The binder covers a largely hydrophobic surface on the reverse transcriptase RNase H-like domain-containing protein of Austropuccinia psidii MF-1: an exposed strand edge, two flanking helices and a long loop.

Target sequence: MTQERIKAYEKIRKDLTEAPLLLMPDWNIPFKLYIDACGDGLGAALHQVQIIDDKPTEGPVCYISRQFKPTEARYGASQMESLCLVWALKKLHYYLDGIFFEVITDCNSVKSLLSMKTPNRHMLRWQIAIQEYRGNMTIVHKAEKFTRMLMDLAGGH

Starting binder, 88 residues: DEERFFRELKKINFTIFARYRDPETGKLSPYPGELSPEEAAKDPNVVAIAIIVQSDEDFKELVKVLKKYEEVFRDAFANKQVIIIYLE

The binder's fourth strand pairs with the target strand at Tyr63 and Ser65. Its third helix runs from target Lys91, Tyr94 and Tyr95 to the loop bearing Met24 and Trp27, while its sheet faces target Tyr9, Ile12 and Leu16. All structures and binding effects described here are computed, not measured. Each variant carries mutations in the binder and is compared with the parent sequence, the best design up to that point.

## Positions 56 and 64

The first variant has histidine in place of Asp56, which forms a salt bridge with target Lys91, and leucine in place of Lys64, which rests against target Tyr94. The pair is predicted to be beneficial and enters the parent sequence. His56 keeps contact with Lys91 without the salt bridge, Leu64 stays on Tyr94, and binder Glu88 gains a salt bridge to target Arg66. Leucine may suit the aromatic ring better than lysine, though neither mutation is tested alone.

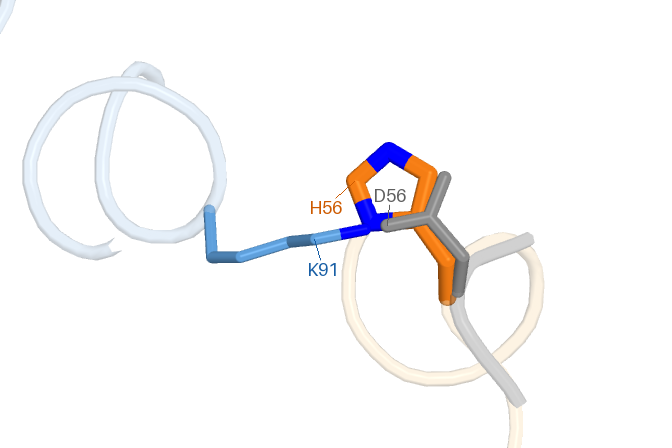
Histidine in place of Asp56 beside target Lys91, with the old side chain gray, the new one orange and the target blue. Throughout, dashed lines are the polar contacts of just the one model drawn; the discussion ignores those that don't recur across predictions.

## Positions 59 and 81

Histidine goes in place of Phe59, which nestles among target Cys62, Ile64, Leu92 and Tyr95, and arginine in place of Gln81, which touches target Leu21 and Leu22. The prediction is strongly deleterious, and the binder can no longer be placed reliably. A polar ring in a hydrophobic pocket is a plausible cause, although the arginine may contribute.

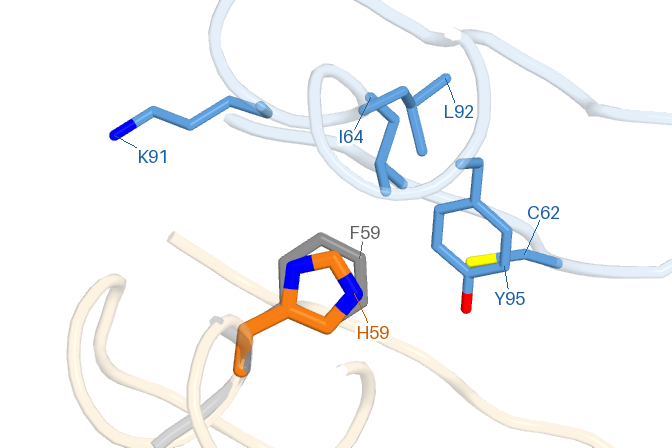
Histidine in place of Phe59, with target Cys62, Ile64, Leu92 and Tyr95.

## Positions 70 and 74

Here glutamine stands in place of Glu70 and lysine in place of Arg74. Glu70 lies against target Trp27 and hydrogen-bonds to its backbone, close to the like charge of target Asp26; Arg74 bonds to the backbone of target Pro25. The variant is predicted to be neutral and is not kept. Gln70 retains both Trp27 contacts, but Lys74 only grazes target Met24, and binder Ile84 loses a backbone bond to target Val61. These losses may be minor, or offset by relief of the charge repulsion.

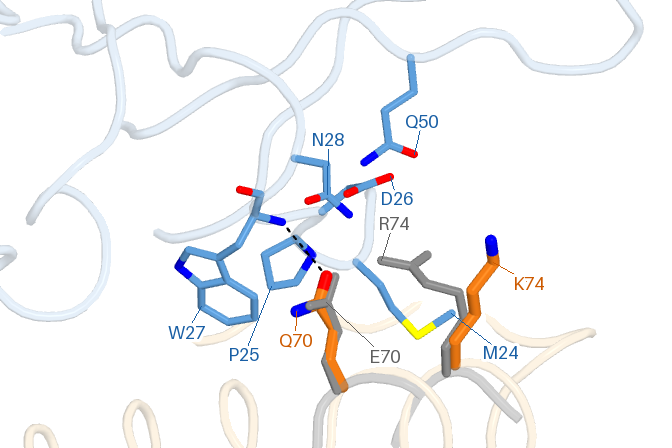
Glutamine in place of Glu70 and lysine in place of Arg74, along target Met24 to Trp27.

## Position 67

This variant puts arginine in place of Lys67, which leans on target Trp27 and bonds to the backbone of target Tyr94. On its own, the mutation is predicted to be beneficial, so it joins the parent sequence. Arg67 preserves both contacts and adds a bond to the backbone of target Asp97. Its broad guanidinium group has several hydrogen-bond donors, which probably lets it bridge the two sites.

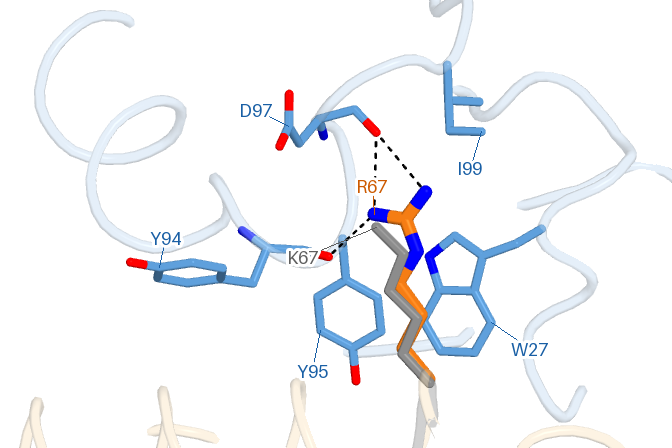
Arginine in place of Lys67, near target Trp27, Tyr94 and Asp97.

## Positions 60 and 86

Glutamate in place of Lys60, a neighbor of target Tyr94, comes with tryptophan in place of Tyr86. That tyrosine pairs its backbone with target Tyr63 and Ser65 and sets its side chain against target Ile64 and Lys91. Together they are predicted to be severely deleterious, leaving no trustworthy model of the complex. Tryptophan may be too bulky beside the paired strands, but the charge reversal could also matter.

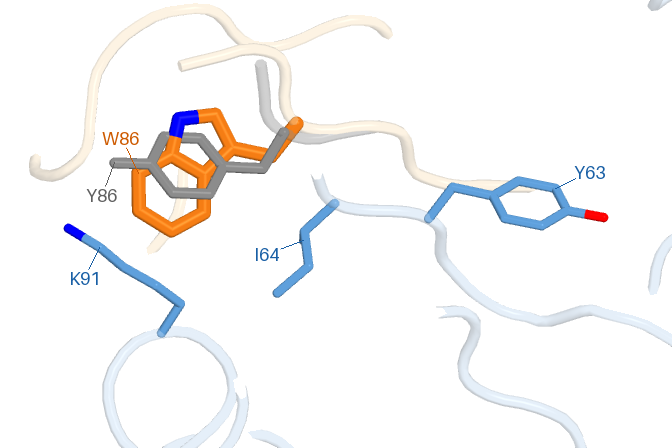
Tryptophan in place of Tyr86, with target Tyr63, Ile64 and Lys91.

## Positions 81 and 82

Leucine in place of Gln81 is combined with serine in place of Val82. The old residues touch the target loop, Gln81 at Leu21 and Leu22 and Val82 at Met24. A strongly deleterious effect is predicted. Leu81 keeps only Leu22, Ser82 hardly reaches the loop, and binder Phe77 also loses Met24. The likely cost is a loosened hydrophobic cluster around that methionine.

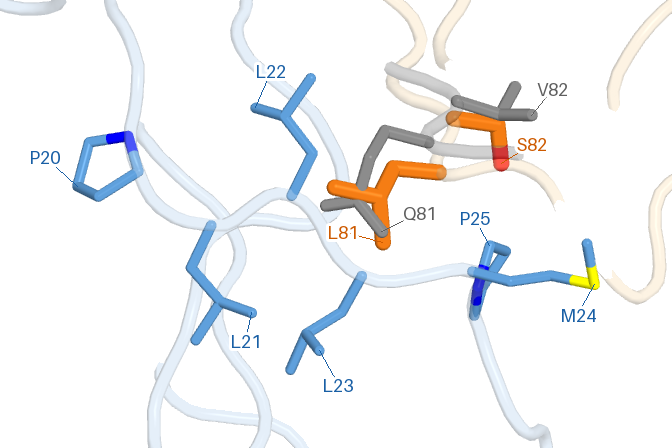
Leucine in place of Gln81 and serine in place of Val82, beside target Leu21, Leu22 and Met24.

## Positions 29 and 54

The mutations are phenylalanine in place of Ser29, which has no stable target contact, and glutamate in place of Gln54, which touches and hydrogen-bonds to target Tyr9. The predicted effect is neutral, and the parent sequence stands. Phe29 finds no steady partner either. Glu54 holds Tyr9 and adds a salt bridge to target Arg5, which may earn little because charges must shed water to pair.

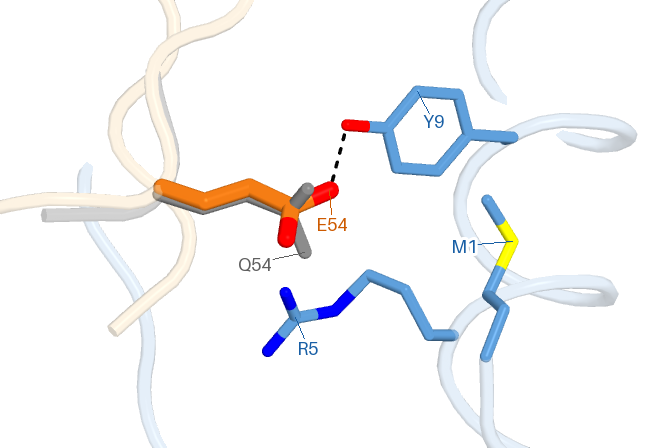
Glutamate in place of Gln54, near target Arg5 and Tyr9.

## Position 70

Glutamine in place of Glu70, the residue on target Trp27 and near Asp26, now appears alone. It is predicted to be neutral and is not adopted. Gln70 still touches Trp27 but here lacks the backbone hydrogen bond. Removing the like charge evidently brings no net gain, perhaps because the repulsion is mild.

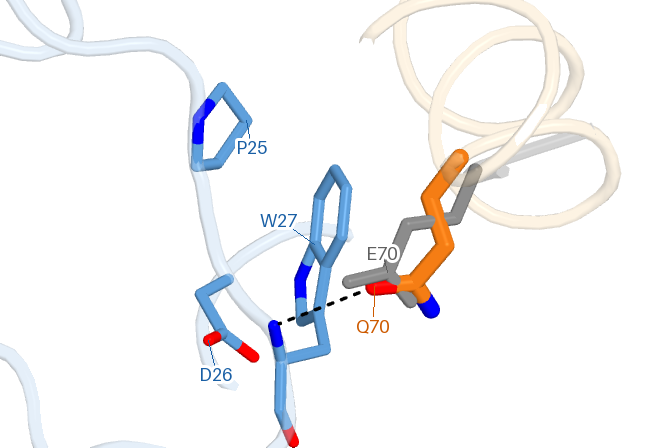
Glutamine in place of Glu70, beside target Asp26 and Trp27.

## Positions 54 and 83

Asparagine goes in place of Gln54, the partner of target Tyr9, and phenylalanine in place of Ile83, which contacts target Leu22 and Pro60 through Tyr63. This combination is predicted to be highly deleterious. Asn54 keeps the hydrogen bond but loses its packing, while Phe83 retains every neighbor and adds target Met149. The contacts do not explain so large a drop, though the ring may crowd a site that fits isoleucine.

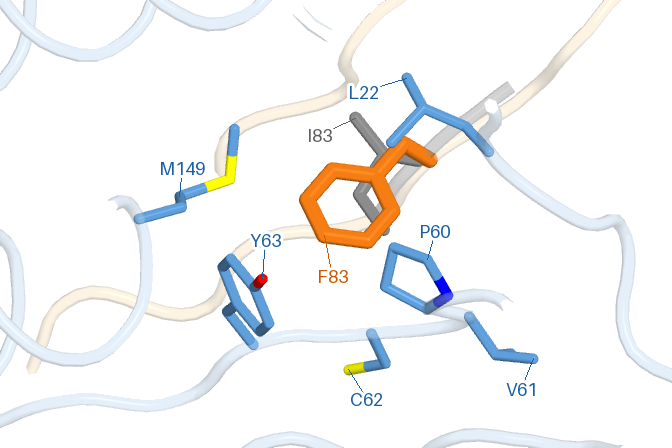
Phenylalanine in place of Ile83, among target Leu22, Pro60 to Tyr63 and Met149.

## Positions 84 and 87

Both mutations lie in the pairing strand: tyrosine in place of Ile84 and isoleucine in place of Leu87. Ile84 rests on target Cys62 and shares a backbone bond with Tyr63; Leu87 touches target Arg5 and Tyr9 and bonds to Arg5 through its backbone. The outcome is predicted to be strongly deleterious, with no dependable binding arrangement. Added bulk at 84 or altered branching at 87 could disturb the strand's fit.

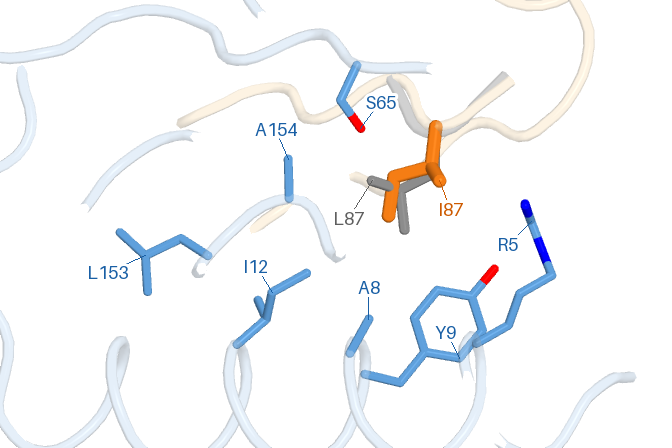
Isoleucine in place of Leu87, with target Arg5, Ala8, Tyr9 and Ile12.

## Positions 48 and 86

Arginine in place of Ala48, which scarcely reaches target Leu16, accompanies leucine in place of Tyr86, which lies against target Ile64 and Lys91. The variant is predicted to be beneficial and becomes the parent sequence. Arg48 lies on Leu16 and bonds to the backbones of target Leu16, Ala19 and Pro20, while Leu86 preserves the tyrosine's contacts and strand pairing. Elsewhere, His56 gains a hydrogen bond to target Lys91 and Glu88 loses its bridge to target Arg66. Arginine plausibly satisfies free carbonyls where the target helix ends, but its share cannot be separated from leucine's.

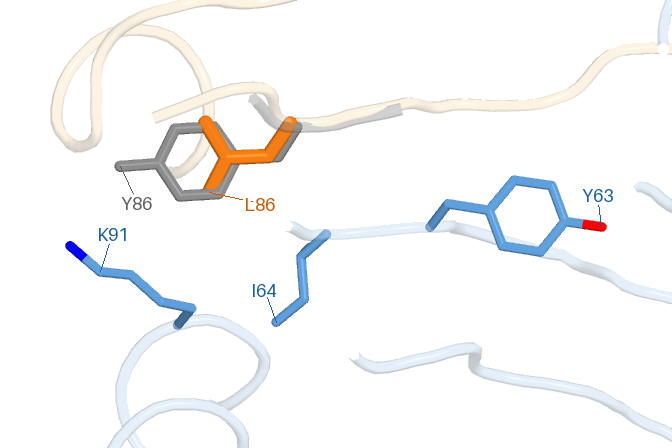
Leucine in place of Tyr86, with target Tyr63, Ile64 and Lys91.

## Positions 59 and 70

Valine in place of Phe59 alters the residue in the pocket between target Cys62 and Tyr95, and proline in place of Glu70 alters a partner of target Trp27. Their predicted effect is severely deleterious. Val59 only brushes target Lys91 and Tyr95, and Pro70 has no lasting contact. Valine is probably too small for the pocket, and proline, lacking a backbone NH, may distort the binder's helix.

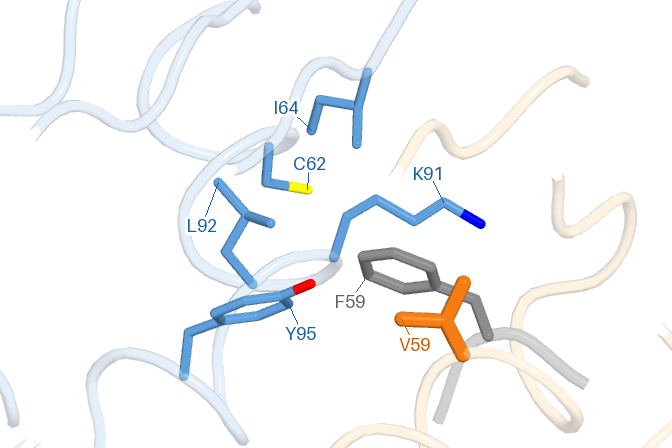
Valine in place of Phe59, with target Cys62, Ile64, Lys91, Leu92 and Tyr95.

## Positions 70 and 86

This variant has leucine in place of Glu70, on target Trp27, and isoleucine in place of Leu86, on target Ile64 and Lys91. It is predicted to be strongly deleterious. Leu70 touches Trp27 without the hydrogen bond, and Ile86 loses both Lys91 and the backbone bond to target Ser65. Binder Phe59 also slips off Ile64. Since Gln70 loses the same Trp27 bond without a predicted penalty, suspicion falls on isoleucine's branching next to the backbone, though this remains an inference.

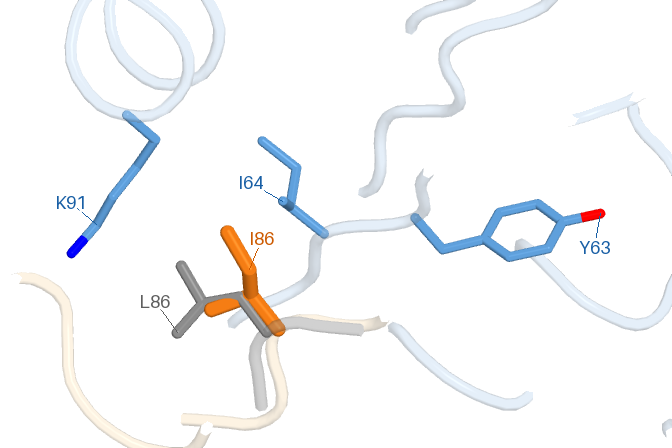
Isoleucine in place of Leu86, with target Tyr63, Ile64 and Lys91.

## Positions 48 and 86 again

Serine goes in place of Arg48, which bonds to the backbones of target Leu16, Ala19 and Pro20, and lysine in place of Leu86, beside target Ile64 and Lys91. The prediction is heavily deleterious, and the binder's position becomes uncertain. Serine is presumably too short for those bonds, yet earlier parent sequences dock with alanine there. Lysine may be the larger problem, bringing a positive charge next to Lys91.

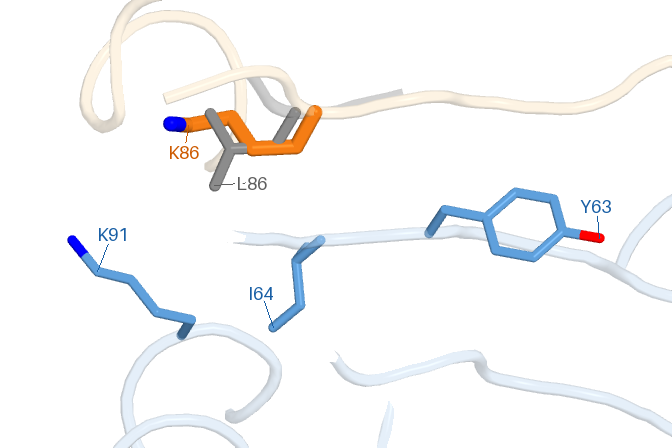
Lysine in place of Leu86, with target Tyr63, Ile64 and Lys91.

## Positions 17 and 50

Tyrosine in place of Phe17, which covers target Tyr9, Ile12 and Arg13, is paired with isoleucine in place of Ala50, which touches target Leu16. The two are predicted to be deleterious. Tyr17 keeps only Arg13; Ile50 stays on Leu16, but binder Arg19 loses its hold on both of those target residues. The extra bulk may shift the sheet against the target helix.

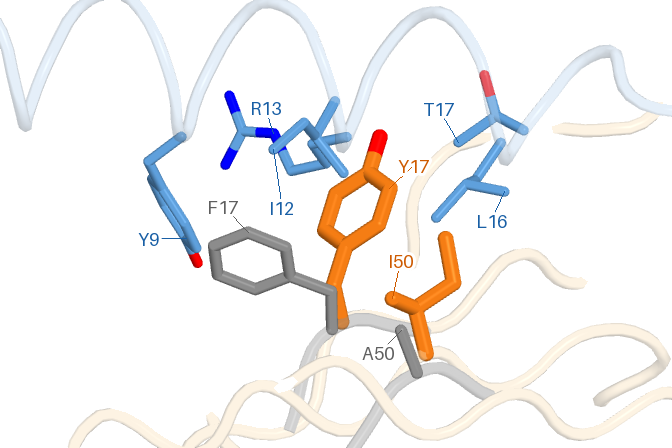
Tyrosine in place of Phe17 and isoleucine in place of Ala50, facing target Tyr9, Ile12, Arg13 and Leu16.

## Positions 87 and 88

Aspartate stands in place of Leu87, which touches target Arg5, Ala8 and Tyr9, and phenylalanine in place of Glu88. That glutamate forms a salt bridge with target Lys91, a hydrogen bond with Trp87 and backbone bonds with Arg5 and Ser65. A severely deleterious result is predicted, with no convincing complex. Both mutations probably mismatch their surroundings, putting charge on a nonpolar patch and a hydrophobic ring where polar bonds form.

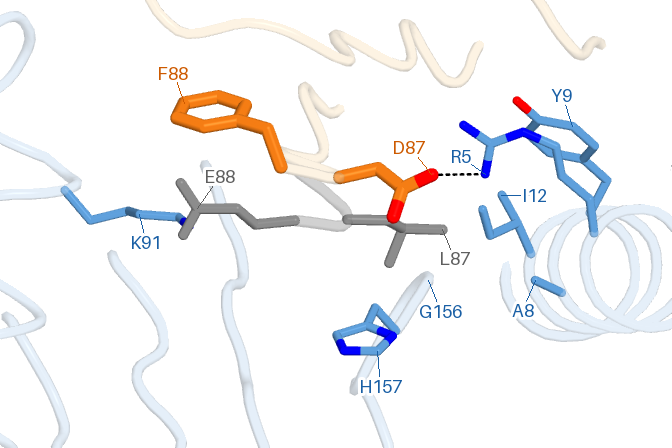
Aspartate in place of Leu87 and phenylalanine in place of Glu88, near target Arg5, Ala8, Tyr9 and Lys91.

## Positions 63 and 82

Isoleucine in place of Val63, which sits on target Tyr94 and Tyr95, comes with alanine in place of Val82, which sits on target Met24. The pair is predicted to be deleterious. Ile63 keeps both tyrosines, whereas Ala82 makes only glancing contact with the loop. Binder Arg74 gains a salt bridge to target Asp26, apparently too little to compensate. As with serine at 82, weaker packing on Met24 is a likely cause, though neither is isolated.

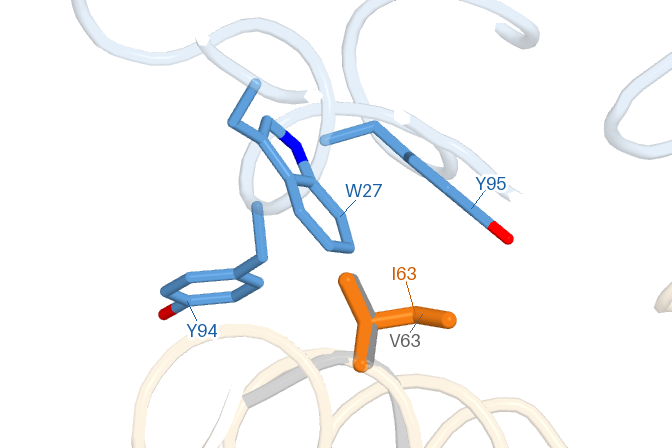
Isoleucine in place of Val63, with target Trp27, Tyr94 and Tyr95.

## What the target wants

The best design carries Arg48, His56, Leu64, Arg67 and Leu86. It is predicted to bind far better than the starting binder, with a confidently modelled interface.

Final binder: DEERFFRELKKINFTIFARYRDPETGKLSPYPGELSPEEAAKDPNVVRIAIIVQSHEDFKELVLVLRKYEEVFRDAFANKQVIIILLE

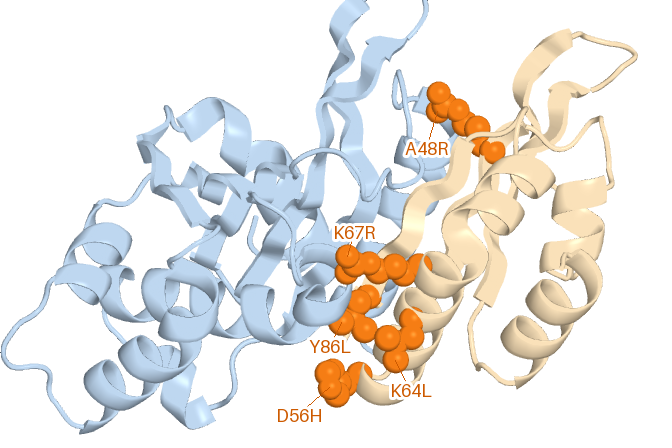
The final complex, with the target pale blue, the binder pale orange and side chains that differ from the start as orange spheres.

The predictions favor keeping the binder's strand paired with target Val61, Tyr63 and Ser65, using aliphatic side chains at 83 to 87 and ending in glutamate beside target Lys91. Binder position 86 accommodates leucine or tyrosine, while variants containing tryptophan, isoleucine or lysine there fare much worse.

Around that strand, they favor close hydrophobic fits: binder Phe59 in the pocket by target Ile64 and Leu92, Val82 and Phe77 on target Met24, Val63 and Leu64 on target Tyr94, and Phe17 and a small Ala50 against the first target helix. At the edges, they favor arginines that reach target backbone, at binder 67 and probably 48. Swapping glutamate and glutamine at binder 54 or 70 appears to matter little.

The models argue against shrinking the hydrophobic anchors or making them polar, adding large rings to the pairing strand, and placing proline in the contact helix. Most of these warnings come from paired mutations, so the blame on any single residue is provisional.